Designing a small helical binder against CyaY

A tryptophan sits on a β-strand of CyaY, an iron-sulfur cluster assembly protein from Myxococcia, among valines, histidines and charged side chains. That sheet was the site for a 79-residue, three-helix minibinder. Every structure here is a computed model, and every binding outcome is a prediction drawn from those models, not a measurement.

The target: MAASKYRERARQTMTAIVSAFDDVDADDVDVEEAGDVIHLRFRGGSRCVINTQSPVEQIWLAGEGRGWHFSYDETHGKWVSDKDSDEELFAVIARITKNAVSIDLTF

The starting binder: NEEIIYRLQNHFMQVLDAPPGQMRILLKEFKKELKEIAEKVEDPRLKQVIKNFSDMADFLEDILAEEEEAEEEEEEEEQ

Folding the sequences together gives this model.
Amino acid sequence: MAASKYRERARQTMTAIVSAFDDVDADDVDVEEAGDVIHLRFRGGSRCVINTQSPVEQIWLAGEGRGWHFSYDETHGKWVSDKDSDEELFAVIARITKNAVSIDLTF
Amino acid sequence: NEEIIYRLQNHFMQVLDAPPGQMRILLKEFKKELKEIAEKVEDPRLKQVIKNFSDMADFLEDILAEEEEAEEEEEEEEQ
């Protein structure tokens, strides 16, 4: 039962990430998606990759030379970093995007 | 086996940070490492993590190929 909840939530979360870029010019951020992986290429050449990792029920993010592992916090309804509970998945993506191309994302 | 997972993620981050023109070479090296580790690992959950890295590497390789095609088209349009 927990694994099926993870899969549904992860799918919804990955869809929400892609949708956050719907109004962003492709010249600023190029978004590619294939199944459980999202690749972002920012103007200037930097990249961010977000992927699901179902064996550990997490979403992983690689960007800015760092890696994050996010687990779902049932109480607060958010994906929270295993190293720093103050870091939330959407906020990290928004910060990376702001740093790279000065665009304010909303989810 | 957390050490293997962290090593692979660190290597993938190095690929993502590679200078232009080096990324495809580093990606091929990363895919070779994934294959070698997959042959030695017996834990099915860890095998699936390694496969997910391999799928990500294949996806990135396709993206890089598309970027090269777009660059060639721009060069052909210039006179």
């Amino acid at each position: 039962m927990a694994a099926s909840k993870y899969r549904e939530r992860a799918r919804q979360t990955m869809t929400a990430i892609v949708s956050a870029f719907d109004d962003v010019d492709a010249d600023d951020v190029d978004v590619e998606e294939a199944g459980d992986v999202i690749h972002l290429r920012f103007r200037g050449g930097s990249r961010c990759v977000i992927n699901t990792q179902s064996p550990v029920e997490q979403i992983w993010l690689a960007g800015e030379g760092r890696g994050w592992h996010f687990s779902y916090d049932e109480t607060h309804g958010k994906w929270v970093s295993d190293k720093d509970s103050d870091e939330e998945l959407f906020a990290v993506i928004a910060r990376i995007t702001k740093n790279a191309v000065s665009i304010d994302l909303t989810f | 086996n957390e050490e293997i997972i962290y090593r692979l993620q660190n290597h993938f981050m190095q690929v993502l940070d590679a200078p232009p023109g080096q990324m495809r070479i580093l990606l091929k090296e990363f895919k070779k490492e994934l294959k070698e580790i997959a042959e030695k690992v017996e834990d099915p959950r860890l095998k699936q993590v390694i496969k997910n890295f391999s799928d990500m590497a294949d996806f990135l390789e396709d993206i890089l190929a598309e970027e090269e095609e777009a660059e060639e088209e721009e060069e052909e349009e210039e006179q």

Binder helices 1 and 3 made most of the contacts, with I5, V49 and F53 gathered around the target's tryptophan, W60. In each round, a script introduced mutations into the parent sequence, meaning the best design up to that point.

The first round tried Q9L+F53W. Q9, on helix 1, hydrogen-bonded to target H69, and F53, on helix 3, lay against target W60. The variant's predicted grip was looser than the parent's. Both replacements kept their neighbors, but leucine could not form the hydrogen bond, and binder N52 lost some contact with target Q53. The missing bond or the bulkier ring could have been responsible.

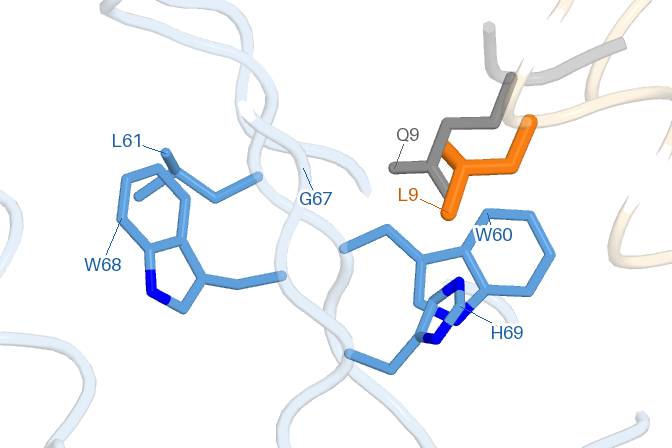
Q9L near target W60 and H69, with the old side chain in gray, the new one in orange and target residues in blue. Throughout, dashed lines are the polar contacts of just the one model drawn; some don't hold up in repeat predictions, and the text doesn't count them.

Round two was M13L+E66R. M13, on helix 1, touched target R66 and G67, while E66, on helix 3, sat close to the like-charged target E32. The pair was predicted to stabilize the complex, and it became the parent sequence. L13 settled against target A62, G65 and R66, and the binder's new arginine formed a salt bridge with E32. Turning repulsion into attraction is an appealing explanation, though the leucine may have contributed too.

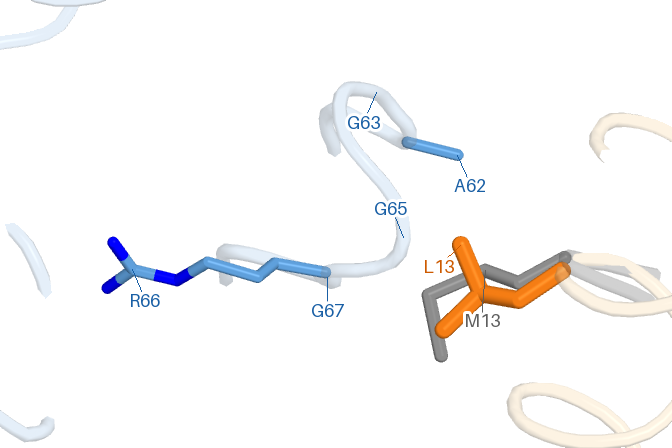
M13L beside target A62, G65, R66 and G67.

Next came I63V+E67Y, both on helix 3. I63 rested on target E32 and H39, and E67 formed salt bridges with target R41 and R47. The models called this a large setback. V63 no longer reached H39, and Y67 hydrogen-bonded to target D30 and touched R41 but made neither salt bridge. One new hydrogen bond was probably poor payment for those losses.

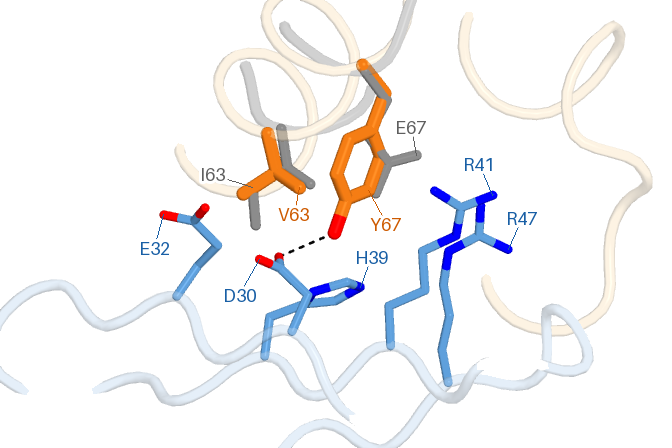
I63V+E67Y with target D30, E32, H39, R41 and R47.

M56T changed a helix 3 methionine that touched target V37 and N51. With it in place, the binder was predicted to outperform the parent, so it was carried forward. T56 kept only the V37 contact, while binder V49 picked up target Q53. A shorter side chain may have let the helix sit more comfortably on the sheet.

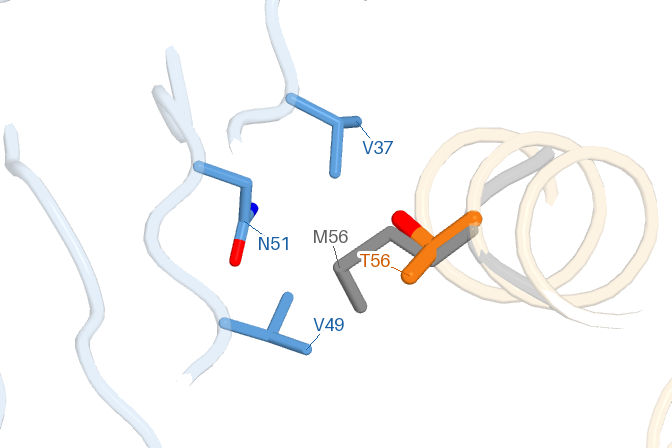
M56T near target V37, V49 and N51.

D17K reversed a charge on helix 1, where the aspartate just grazed target G65. The modeled interaction suffered. Lysine made fuller contact with G65, which does not explain the decline, though a positive charge near the target's R66 might have been unwelcome.

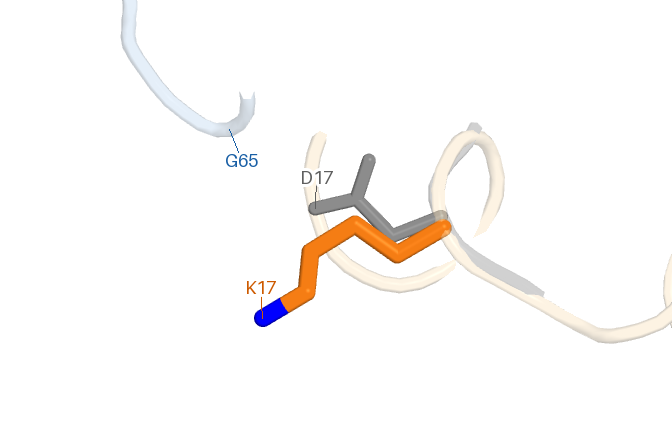
D17K beside target G65.

Round six combined R45K+A70E on helix 3. R45 leaned on P55 in a target loop, and A70 had no lasting contact. The change was computed to be affinity-neutral, and the parent stayed. Lysine still met the proline and E70 remained clear of the target, so the interface had little reason to shift.

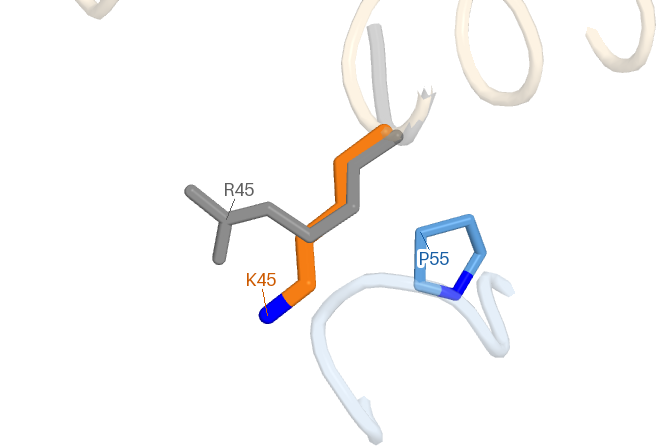
R45K beside target P55.

R66F+E67M replaced two charged binder residues, R66 paired with target E32 and E67 paired with target R41 and R47. The predicted grip was far looser. F66 found no stable partner, and M67 merely touched R41. All three salt bridges were gone, and hydrophobic side chains apparently offered this charged patch little in return.

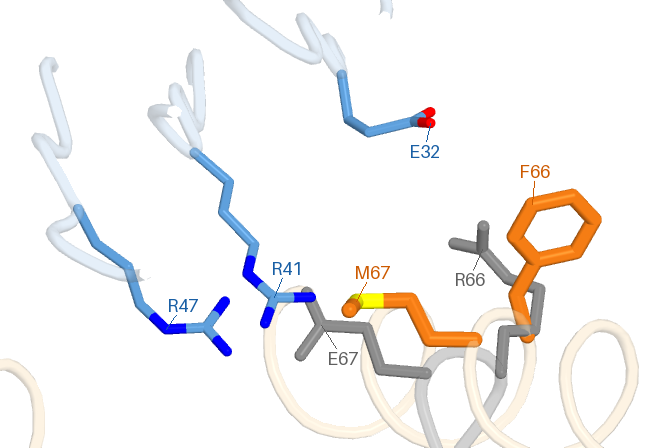
R66F+E67M with target E32, R41 and R47.

In L16F+R45F, the outgoing helix 1 leucine touched target V49 and A62, and the arginine touched target P55. The pair strongly destabilized the modeled complex. F16 added target R47 and C48, and F45 added V56, but binder F12, L13 and V49 each lost a contact. The large rings may have gained their new neighbors by displacing side chains that already fitted.

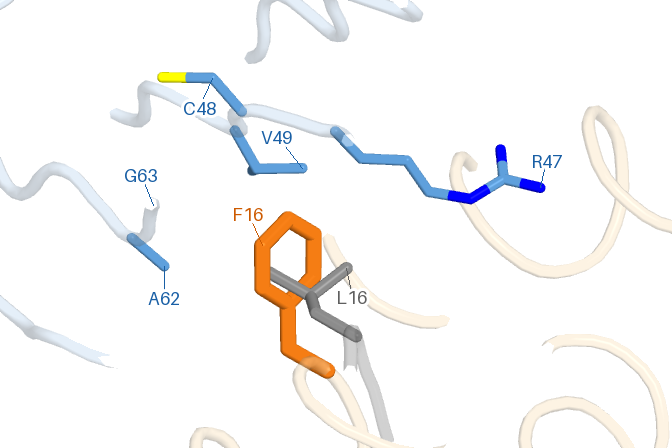
L16F among target R47, C48, V49 and A62.

N52F+L64V altered helix 3, where N52 hydrogen-bonded to target Q53 and L64 only brushed target R47. It was likely a major setback. The binder adopted a different pose, with F52 against target E32, A34, V37 and H39, and V64 against W60. Losing the hydrogen bond may have helped dislodge it, but neither mutation was tested alone.

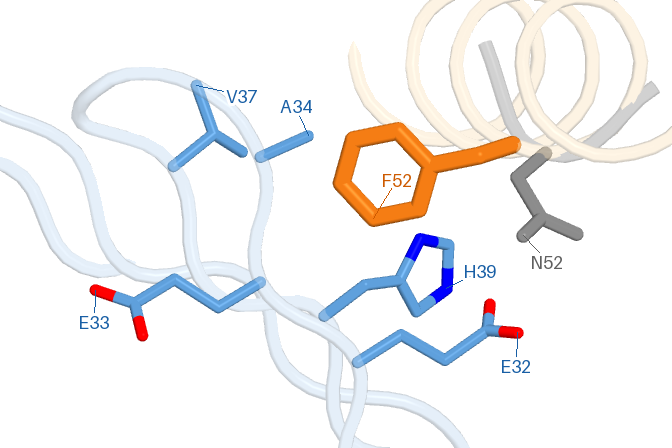
N52F near target E32, A34, V37 and H39, with the old binder superimposed on the new pose.

Round ten tried E67W by itself, replacing the glutamate that bridged target R41 and R47. With tryptophan there, the binder was predicted to fall far short of the parent. W67 touched R41 but made no salt bridges, and new contacts from binder L16 and F59 did not compensate. This single mutation suggested that the negative charge mattered greatly.

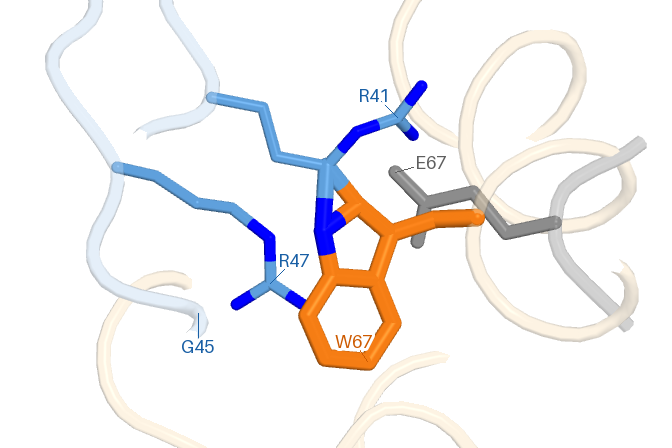
E67W beside target R41 and R47.

M23F+E67Q paired a change to the same glutamate with one to a helix 2 methionine lying against target R47. The predicted interaction suffered badly. F23 still touched R47, and Q67 hydrogen-bonded to R41. Glutamine has nearly glutamate's shape without its charge, so the result again pointed to the salt bridges, although F23 may have shared the blame.

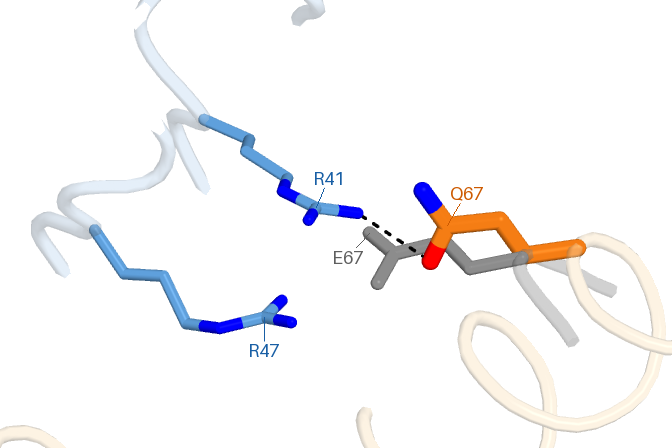
E67Q beside target R41 and R47.

R45V shortened the binder side chain resting on target P55. The models rated it affinity-neutral, and it was not kept. Valine only skimmed P55 and V56, and binder V49 lost its own contact with P55. Position 45 seemed to contribute little.

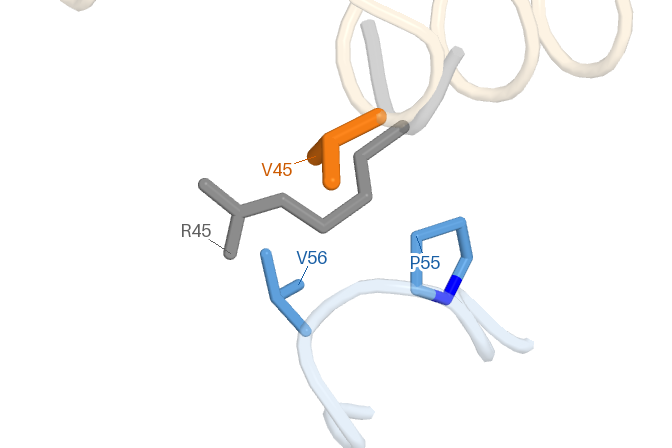
R45V near target P55 and V56.

I63T put a polar residue where the binder's isoleucine met target E32 and H39. The expected grip was looser than before. Threonine hydrogen-bonded to E32 but gave up H39, just as valine had. Isoleucine's extra reach and nonpolar surface were probably worth more than the new bond.

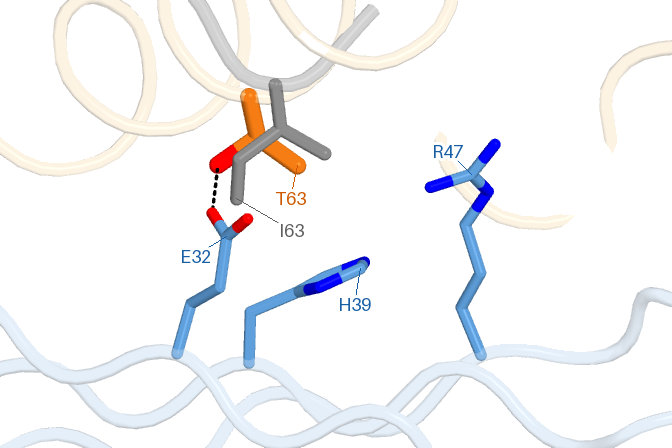
I63T with target E32, H39 and R47.

Round fourteen was V49I+F53Y, on helix 3. Binder V49 touched target Q53, P55 and W60, and F53 also met W60. The pair was predicted to stabilize the complex and became the new parent sequence. Both residues kept the same partners, and binder F59 gained target H39. Slightly larger side chains may have filled the space around the tryptophan better, though their contributions could not be separated.

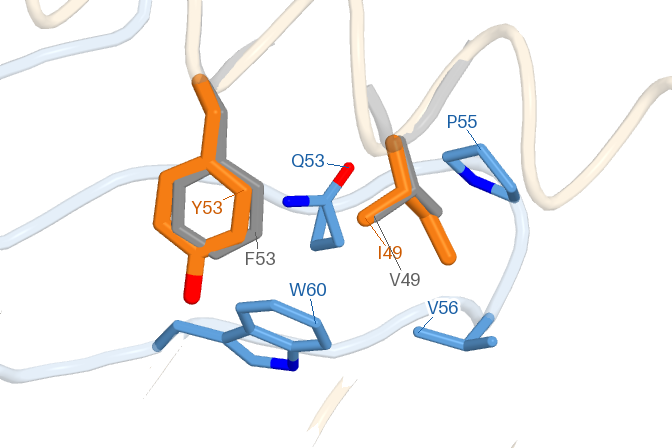
V49I+F53Y with target Q53, P55, V56 and W60.

Q9E placed a charge on the binder residue that hydrogen-bonded to target H69. It was likely a wash, and the parent stayed. Glutamate preserved the bond and nestled against the histidine, while binder F59 lost H39. Unlike leucine, either polar side chain can accept a hydrogen bond, which may explain the tolerance.

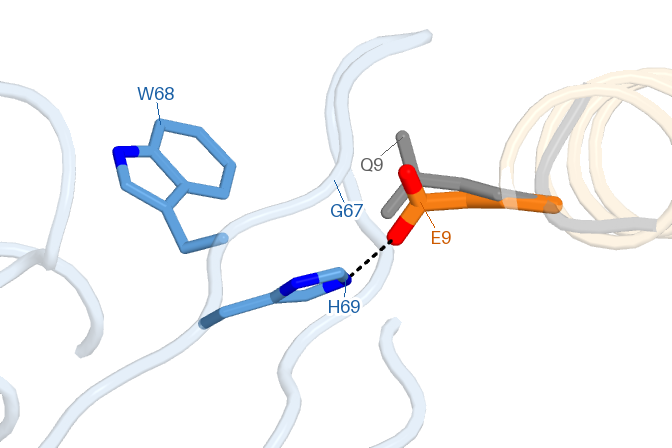
Q9E near target G67, W68 and H69.

Q9E+R45K changed the partners of target H69 and P55, with R45 now also hydrogen-bonding to the proline's backbone. With both mutations in place, the binder was predicted to match the parent. E9 held H69, and K45 touched P55 without the backbone bond, suggesting that this bond was dispensable.

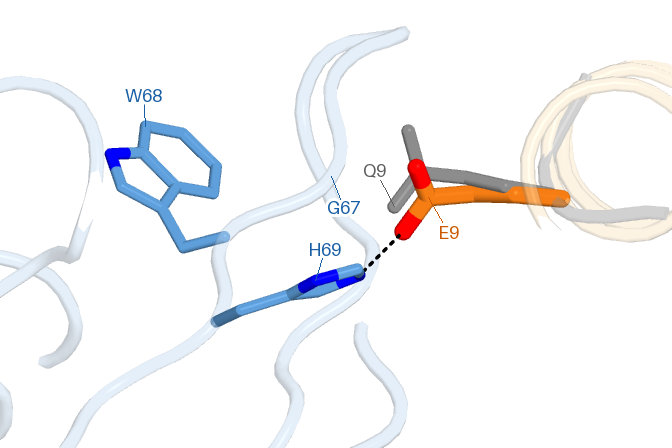
Q9E, from Q9E+R45K, near target W68 and H69.

I37V+E78N involved binder residues on helices 2 and 3, neither in regular contact with the target. The modeled interaction suffered severely. The replacements stayed away from the target too, yet the pose changed. Their contacts do not explain this, though a disturbance to the binder's own fold is possible.

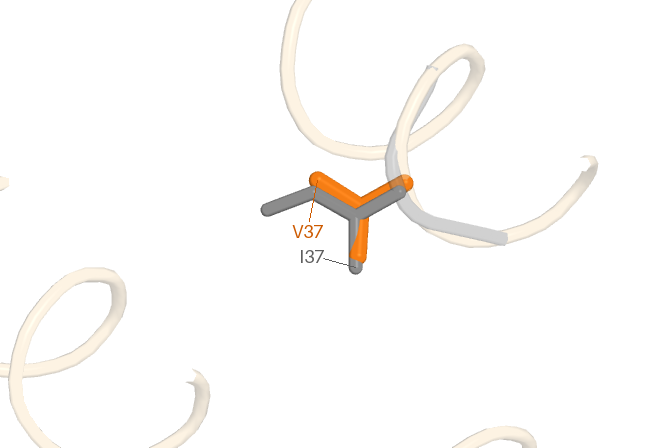
I37V, with the old binder superimposed on the new pose and no target residue near enough to draw.

Q9E+A70E joined the mutation at target H69's partner to one at an alanine outside the interface. The computed effect on affinity was neutral, leaving the parent in place. E9 again bonded to H69 and E70 found no partner, consistent with their earlier showings.

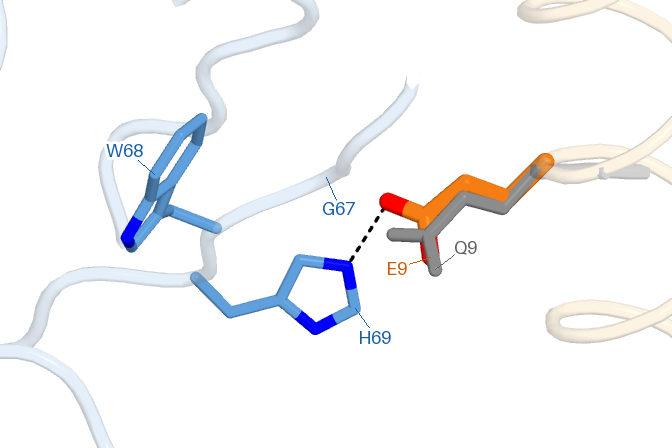
Q9E, from Q9E+A70E, near target W68 and H69.

Q9E+E42T changed the same H69-bonded glutamine along with a binder loop residue away from the target. The predicted grip was no tighter or looser. E9 kept the hydrogen bond and T42 stayed out of contact, which presumably left little to distinguish it from the parent.

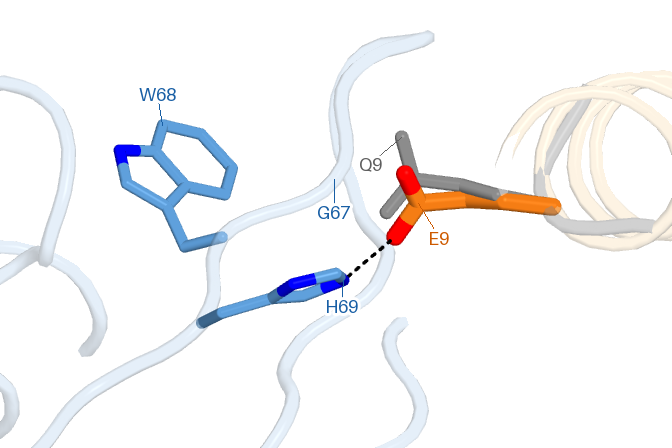
Q9E, from Q9E+E42T, near target W68 and H69.

The best design overall came from round fourteen and carried M13L+V49I+F53Y+M56T+E66R. It was predicted to bind far better than the starting binder, and its interface was modeled with confidence.

The final binder: NEEIIYRLQNHFLQVLDAPPGQMRILLKEFKKELKEIAEKVEDPRLKQIIKNYSDTADFLEDILAREEEAEEEEEEEEQ

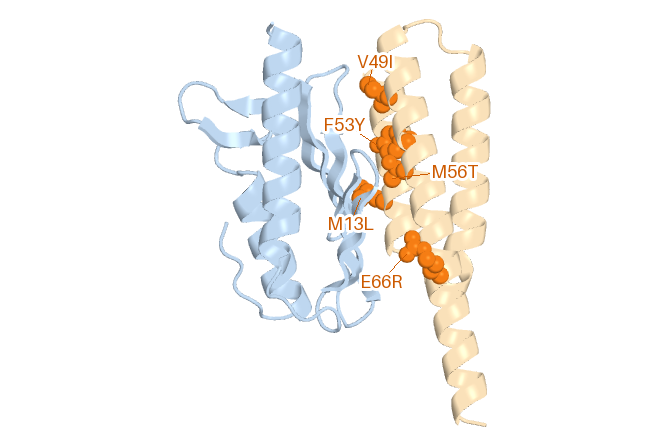
The final complex, with the target in pale blue, the binder in pale orange and side chains that differ from the start as orange spheres.

For this target, the predictions favor matched charges at one end of the site. The clearest preference was for glutamate at binder position 67, facing target R41 and R47, since every variant lacking it fared far worse. Arginine at binder position 66 complemented target E32, though it was never tested alone.

Across the sheet, the models favor closely fitted side chains: binder I49 and Y53 around target W60, L13 and L16 around A62, a small T56 over V37, and I63 reaching H39. Binder F12 and F59 supplied further nonpolar contacts but were never varied. Hydrogen-bonding residues seem to suit the edges, with glutamine or glutamate at binder position 9 for target H69, and asparagine at 52 for target Q53. Binder position 45 was forgiving.

The predictions argue against removing the charge at binder position 67, shortening I63 or putting lysine at 17. They also suggest caution with large rings at 16 and 52, and with assuming that mutations away from the interface are harmless.